The target is a PemK/MazF family toxin of a type II toxin-antitoxin system from Lachnospiraceae: MVQKKDKNQLNIYKEFWSLANQADDLAKTGNYDVDMLISSWKHQLTACNFFYGTLVNKDPNHDANKVYYSLKHEPKEHELVYAQIGRGYSKELFDPHWCYILKHCGTKLIVVPVTSIKAESGAAIAPYEYDITESDNTPARMHIDDIRCIDKMRIIEKKGYLSVKTPREEIENFVSDFFKFNSKAVDAK

The starting design is a 63-residue helical minibinder: MFKTARELHSYPMEQFDEFIESVDDSMSDEEIDRRLQALIERMDAIRAAYPQNTYIALAEEML

Here is the predicted structure of the unmutated complex.
């Protein structure tokens, strides 16, 4: 039987027609960077096409649960990686950011995004923010409330990795203090 | 005649669904592609003829 477009393929065209028009309406507001939204979609689709289309197809078992993405050079805890964290909602940090690696969990990383420190950004610092110094003395601001887990596929390896001059223990102590939950225990008095 | 954002969203999606249900083994990929493009052109024309804020208005109805 000759290959034929199936109803699932046609449904994809239907849904993308709707999505394109939704994005167009949003762009026309002038209030939202739809180009960055589309960039986030492209990155995710590219990553998924590579993982599921190239890597899984090369596995003799074709089992995605047993296939792993590998970086050419593995980043370490206490380094910064540039990551496509995606297009988020209004109050999250979103779009590509340098991210501090708190924990290397093997296939995933626990990271904290950082932002540039500008003259105006140095005004007030929130309890969940912590300023660090990169190895080249560049200041950066950690946003602990934006901590997240990322797949290594989000890392933009061509940007390289950055070293952090601020002592690791100093950063870990701050993060530990921020996450120190002090729920009322039954025996607490 | 379309009176609401919901109608301006729903009618094209229904037309796509009707098209999808009409596809059978006798249609070549080229015929499917021609009909799909014609459908898209018709749905784009409807959208161009009506208010430009369809999905903003629809989002407000849902919330």
């Amino acid at each position: 039987m000759v290959q034929k477009k199936d109803k699932n393929q046609l449904n994809i065209y239907k849904e993308f027609w709707s999505l394109a028009n939704q994005a167009d309406d949003l762009a026309k507001t002038g209030n939202y960077d739809v180009d960055m939204l589309i960039s986030s979609w492209k990155h995710q689709l590219t990553a998924c096409n590579f993982f599921y289309g190239t890597l899984v197809n090369k596995d003799p078992n074709h089992d995605a649960n047993k296939v792993y993405y590998s970086l050419k050079h593995e980043p370490k805890e206490h380094e910064l990686v540039y990551a496509q964290i995606g297009r988020g909602y209004s109050k999250e940090l979103f779009d590509p950011h340098w991210c501090y690696i708190l924990k290397h969990c093997g296939t995933k990383l626990i990271v904290v995004p950082v932002t540039s420190i500008k003259a105006e950004s140095g005004a007030a610092i929130a309890p969940y923010e912590y300023d660090i110094t990169e190895s080249d003395n560049t200041p950066a601001r950690m946003h602990i409330d934006d901590i997240r887990c990322i797949d290594k596929m989000r890392i933009i390896e061509k940007k390289g990795y950055l070293s952090v001059k601020t002592p690791r223990e100093e950063i870990e102590n701050f993060v530990s203090d921020f996450f120190k939950f002090n729920s009322k225990a039954v025996d607490a008095k | 005649m379309f009176k609401t954002a919901r109608e301006l969203h729903s009618y094209p999606m229904e037309q796509f669904d009707e098209f999808i249900e009409s596809v059978d083994d006798s249609m070549s990929d080229e015929e499917i592609d021609r009909r799909l493009q014609a459908l898209i052109e018709r749905m784009d024309a409807i959208r161009a003829a009506y208010p430009q804020n369809t999905y903003i208005a629809l989002a407000e109805e849902m919330l």

The site comprises the target's loop from Q3 to D6 and a helical stretch from K7 to T29. It offers hydrophobic side chains (L10, Y13, W17), several lysines and a polar patch around N21 and D25. All structures and binding effects described here are computed, not measured. Each trial mutates the template, the best design so far. Mutations always refer to the binder.

## Trial 1: Positions 17, 47 and 55

D17E+R47Q+Y55W, one mutation in each helix, is predicted to bind far worse. In the template, D17 pairs with target K14, R47 hydrogen-bonds to target N21 and forms salt bridges with target D24 and D25, and Y55 lies against target N21, Q22 and D25. The variant has no reliable pose. Losing the arginine's charge is one plausible cause among the changes.

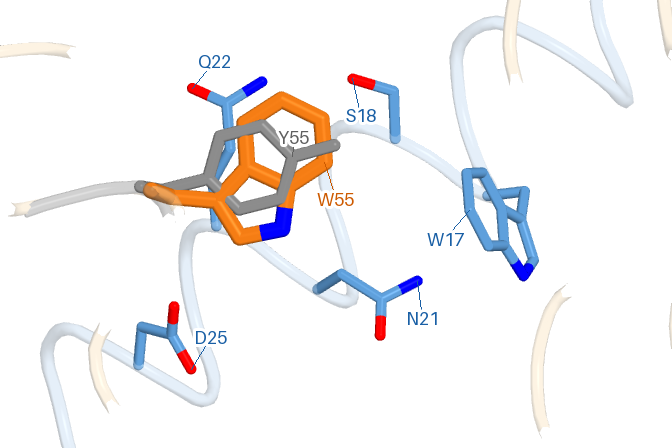
Y55W beside target W17, S18, N21, Q22 and D25, with the old side chain gray, the new one orange and target residues blue. Dashes in these pictures mark polar contacts in a single prediction; some don't hold up in repeat predictions, and the text doesn't count them.

## Trial 2: Positions 36 and 47

L36Y+R47V, both in helix 2, is strongly disfavored by the calculation, which cannot place the variant with confidence. Tyrosine adds bulk and a hydroxyl where L36 meets target Y13, while valine can supply none of the salt bridges of R47. The starting design remains the template.

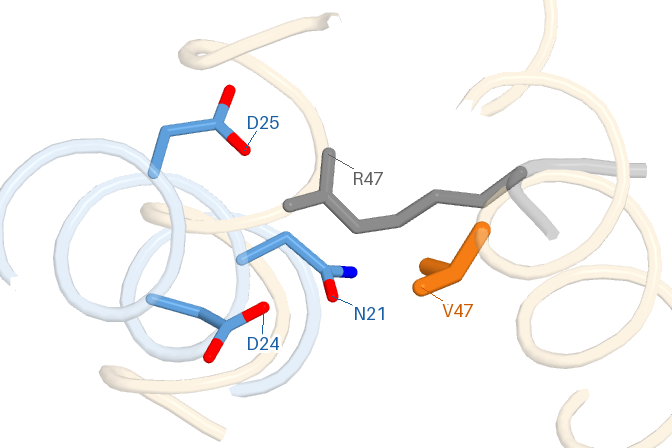
R47V, overlaid on the template's pose, near target N21, D24 and D25.

## Trial 3: Positions 12 and 54

With P12M+T54S, the modelled interface improves greatly, and both mutations enter the template. In helix 1, M12 rests on target W17 as proline did, while loop residue S54 only grazes target D25, giving up the backbone hydrogen bond of T54. Binder M13 shifts from target S18 to W17, and Y55 gains a hydrogen bond to target S18. Replacing proline may let the helix settle better, although neither mutation is tested alone.

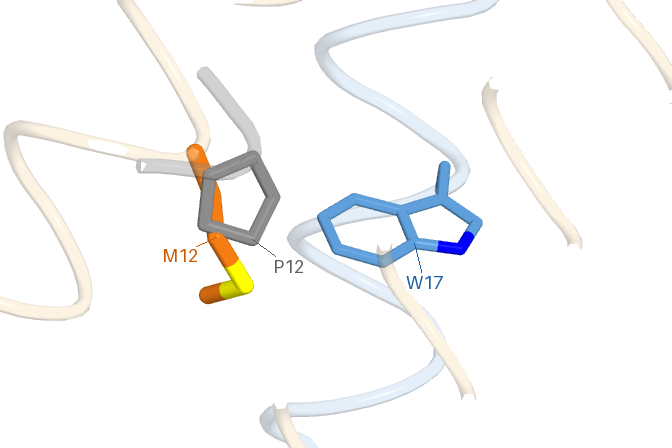
P12M next to target W17.

## Trial 4: Positions 19, 29 and 56

F19V+D29S+I56M is predicted to destabilize the complex severely. The smaller V19 in helix 1 loses touch with target L10. In helix 2, S29 still meets target K4 but lacks the aspartate's hydrogen bond to the backbone of target K5. In helix 3, M56 preserves the contact with target T29, so the first two mutations look the likelier causes.

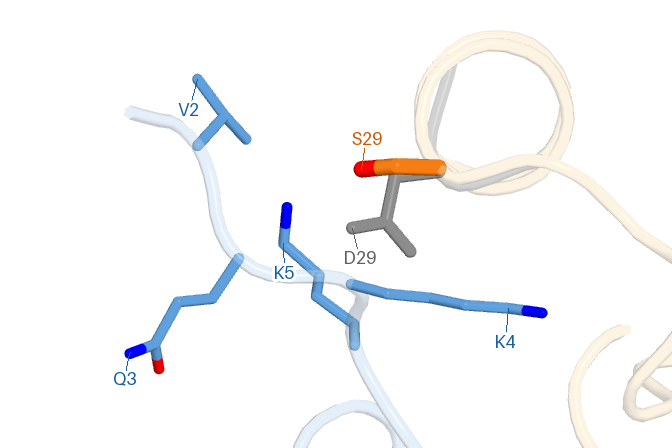
D29S with target V2, Q3, K4 and K5.

## Trial 5: Positions 17, 28 and 55

The modelled interface deteriorates sharply with D17E+S28Q+Y55F. E17 retains the salt bridge to target K14, and loop position 28 makes no lasting contact in either form. F55 packs as tyrosine does but, lacking the hydroxyl, loses the hydrogen bond to target S18. That loss alone may not explain so large a decline.

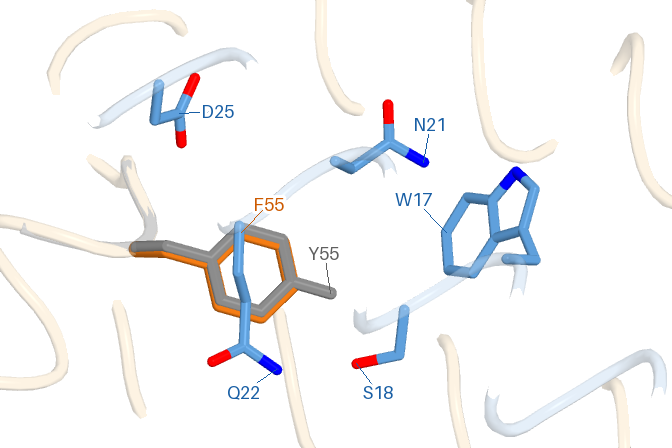
Y55F among target W17, S18, N21, Q22 and D25.

## Trial 6: Positions 9 and 17

H9T+D17E, both in helix 1, is predicted to bind much worse. Position 9 has no stable target contact before or after, and the salt bridge to target K14 survives. Binder M13 slips from target W17 to S18, and I20 gains target K14. The contacts offer no clear explanation, but D17E has accompanied each of three large declines, which suggests that the length of this acid matters.

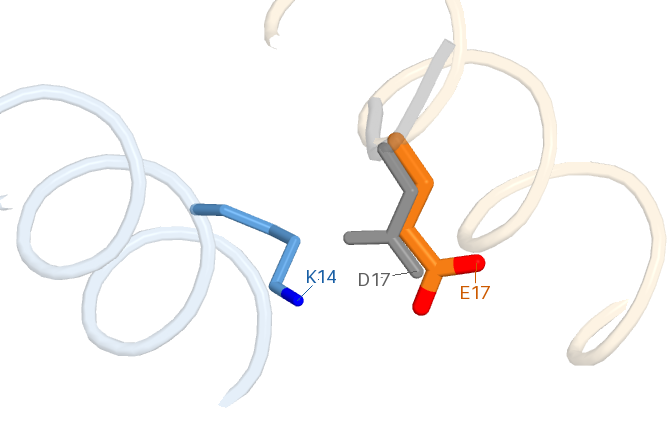
D17E facing target K14.

## Trial 7: Positions 12, 16 and 20

The calculation heavily disfavors M12L+F16M+I20D, leaving its pose uncertain. These helix 1 positions form a hydrophobic stripe in the template: M12 covers target W17, F16 covers K14 and W17, and I20 covers K7, L10 and N11. Placing a charge beside target L10 is probably costly, and removing the aromatic ring may add to the penalty.

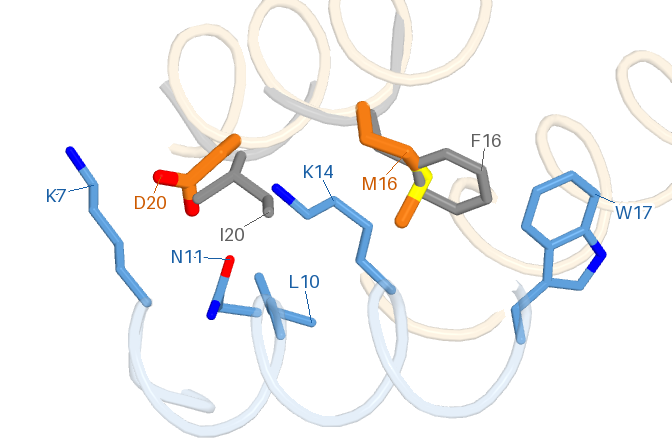
I20D and F16M, overlaid on the template's pose, with target K7, L10, N11, K14 and W17.

## Trial 8: Positions 12, 44 and 53

M12Q+D44N+N53I leaves predicted binding about the same, so the template is kept. Q12 still lies on target W17, N44 in helix 2 keeps the aspartate's hydrogen bond to that tryptophan, and loop position 53 stays clear of the target. Apparently neither methionine at 12 nor a charge at 44 is essential.

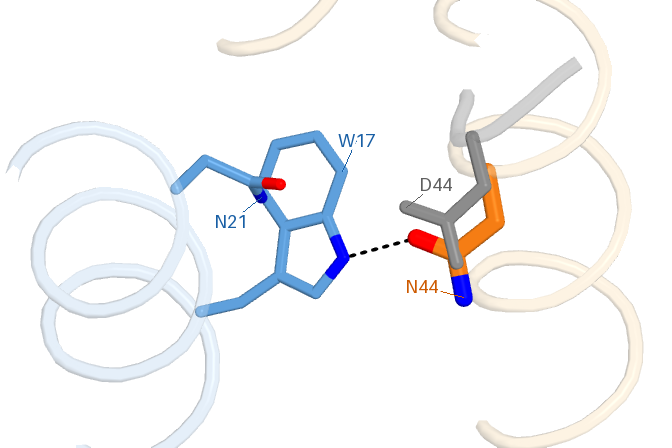
D44N near target W17 and N21.

## Trial 9: Positions 23 and 44

V23A+D44P is predicted to destabilize the complex greatly, and no dependable pose emerges. Alanine shortens a loop side chain that touches target L10. Proline removes the side-chain hydrogen bond to target W17 and, perhaps more seriously, may distort helix 2.

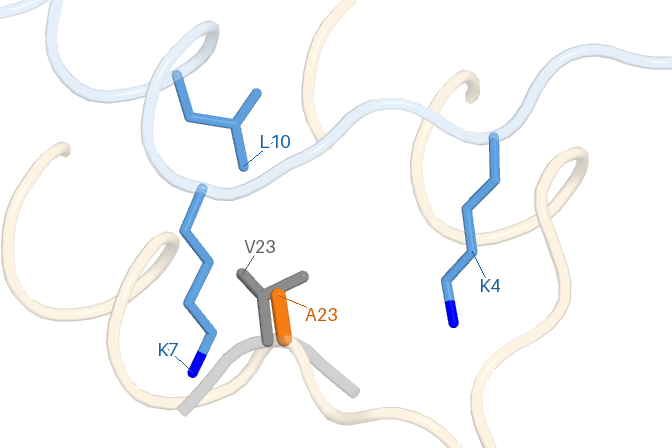
V23A with target K4, K7 and L10.

## Trial 10: Positions 29 and 47

Far weaker binding is predicted for D29Y+R47L, whose placement is unresolved. The mutations remove polar anchors at opposite ends of helix 2: D29 bonds to the backbone of target K5, while R47 lies on target W17 and N21 and pairs with target D25. Leucine could imitate the arginine's packing, but not its charge.

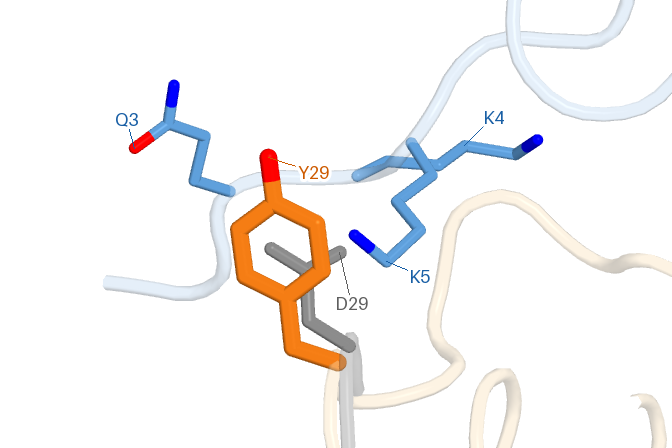
D29Y, overlaid on the template's pose, beside target Q3, K4 and K5.

## Trial 11: Positions 17, 24 and 44

D17Q+D24Y+D44F is strongly disfavored by the calculation and yields no trustworthy pose. Glutamine cannot form the salt bridge to target K14, and phenylalanine puts a ring where D44 hydrogen-bonds to target W17. Binder D24, in a loop, has no persistent contact to lose, although all three mutations reduce the negative charge offered to a lysine-rich site.

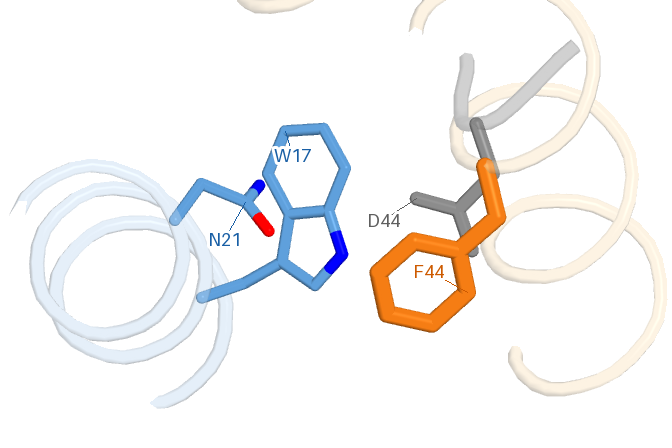
D44F close to target W17 and N21.

## Trial 12: Positions 28 and 44

Under S28W+D44W, the modelled interface deteriorates markedly. W28 finds no steady partner, and W44 merely brushes target W17 instead of hydrogen-bonding to it. Binder Y55 also loses its bond to target S18, and small packing gains elsewhere do not compensate. A bulky residue at 44 may fit poorly.

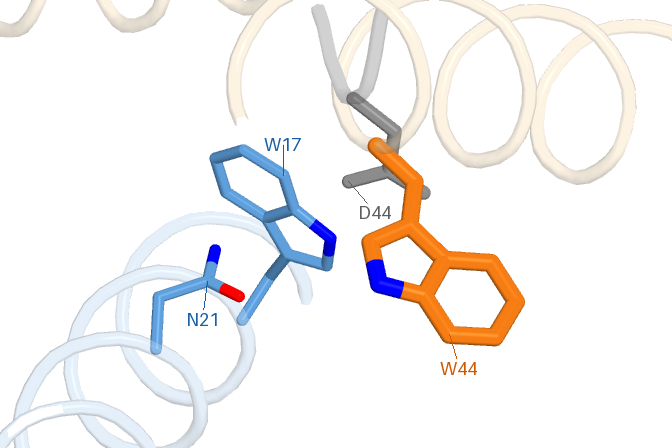
D44W alongside target W17 and N21.

## Trial 13: Positions 25, 36 and 44

D25W+L36F+D44G is predicted to bind better and becomes the template. Binder D25, in the loop after helix 1, hardly reaches target K4, whereas W25 spreads over target K5, D6, K7 and L10. F36 extends the leucine's contact with target Y13 to L10 and K14, while binder F19 and V23 withdraw from L10. G44 gives up the hydrogen bond to target W17, so that bond is dispensable here. The broader aromatic packing probably drives the gain, though the contributions cannot be separated.

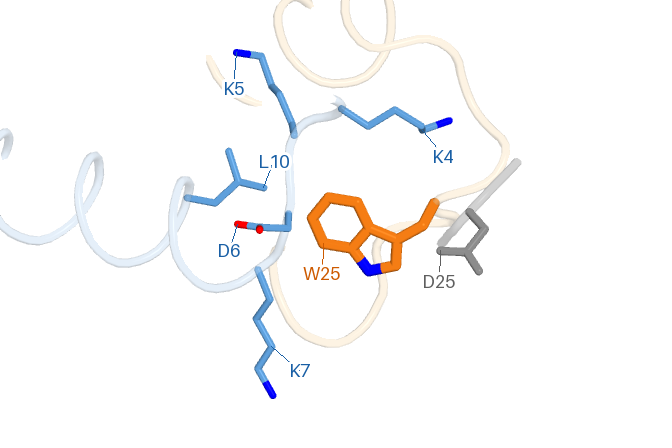
D25W with target K4, K5, D6, K7 and L10.

## Trial 14: Positions 17 and 36

Binding is predicted to be far worse with D17F+F36R, for which no convincing pose is found. F17 cannot pair with target K14, and R36 brings a positive charge to a position that packs against target L10, Y13 and K14. Both changes plausibly leave that lysine in less favorable surroundings.

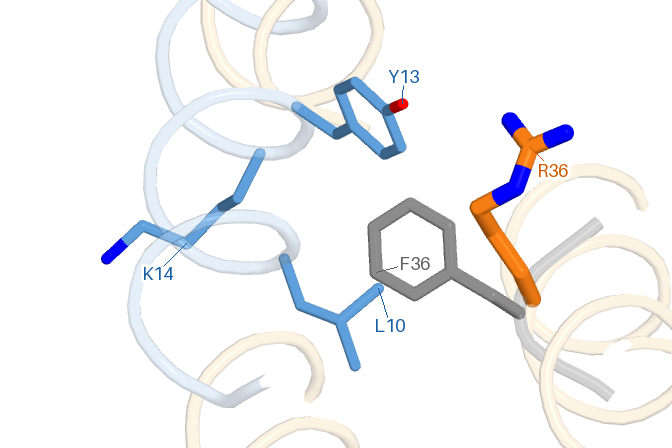
F36R, overlaid on the template's pose, near target L10, Y13 and K14.

## Trial 15: Positions 9, 21 and 55

H9G+E21V+Y55R is predicted to destabilize the complex substantially, and its arrangement is uncertain. H9 only skims target S18, but glycine may loosen helix 1. In the same helix, valine removes the salt bridge from E21 to target K7. Arginine replaces the ring lying on target N21, Q22 and D25, and the nearby acid evidently does not rescue the combination.

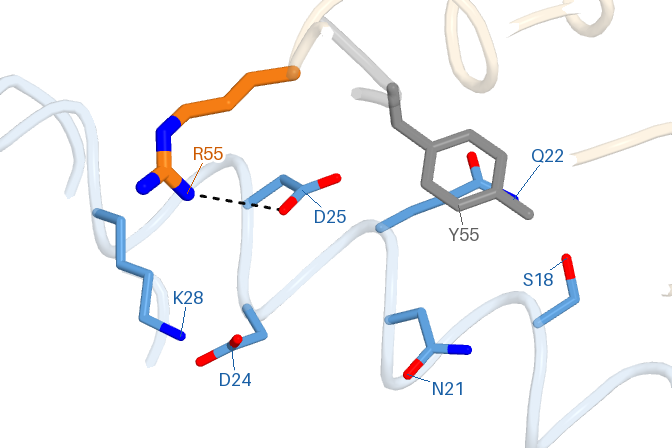
Y55R amid target S18, N21, Q22, D24, D25 and K28.

## Trial 16: Positions 13 and 16

The calculation strongly disfavors M13I+F16N and gives it no well-defined pose. Both helix 1 residues cover target K14 and W17 in the template, and M13 also reaches S18. Branched isoleucine and small, polar asparagine probably cannot reproduce that cover.

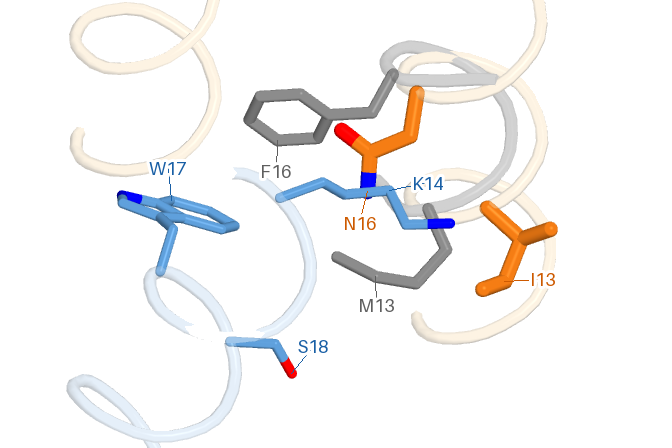
M13I and F16N, overlaid on the template's pose, with target K14, W17 and S18.

## What the predictions favor

The best design comes from trial 13 and carries P12M+D25W+L36F+D44G+T54S: MFKTARELHSYMMEQFDEFIESVDWSMSDEEIDRRFQALIERMGAIRAAYPQNSYIALAEEML

Its interface is modelled with confidence, and it is predicted to bind far better than the starting design.

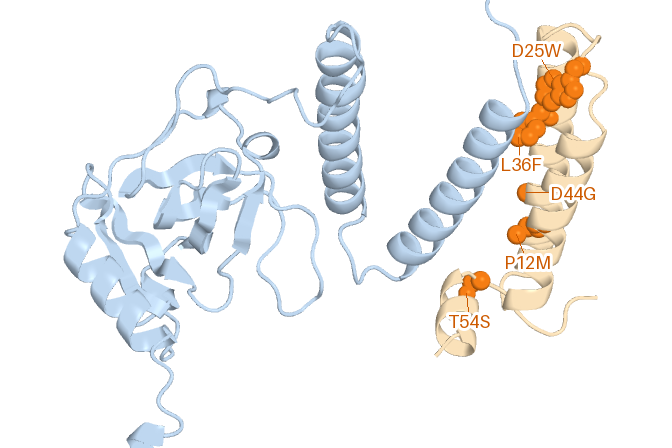
The final complex, with the target pale blue, the binder pale orange and side chains that differ from the start as orange spheres.

The predictions favor a hydrophobic core on the binder, with M12, M13, F16, I40 and M43 around target W17, and I20, W25, I32 and F36 around target L10. Position 12 also appears to accept glutamine. Complementary charges border this core: binder D17, E21 and D33 pair with target K14, K7 and K5, and R47 pairs with target D25. Binder D29 holds the backbone of target K5, and Y55 covers the polar patch.

Since every trial combines mutations, preferences at single positions remain inferences. The calculations argue against polar or charged residues at 16, 20 and 36, against replacing D17 (even with glutamate), D29, R47 or Y55, and against proline or large rings at 44. Added aromatic bulk appears most useful where it reaches the surface around target L10.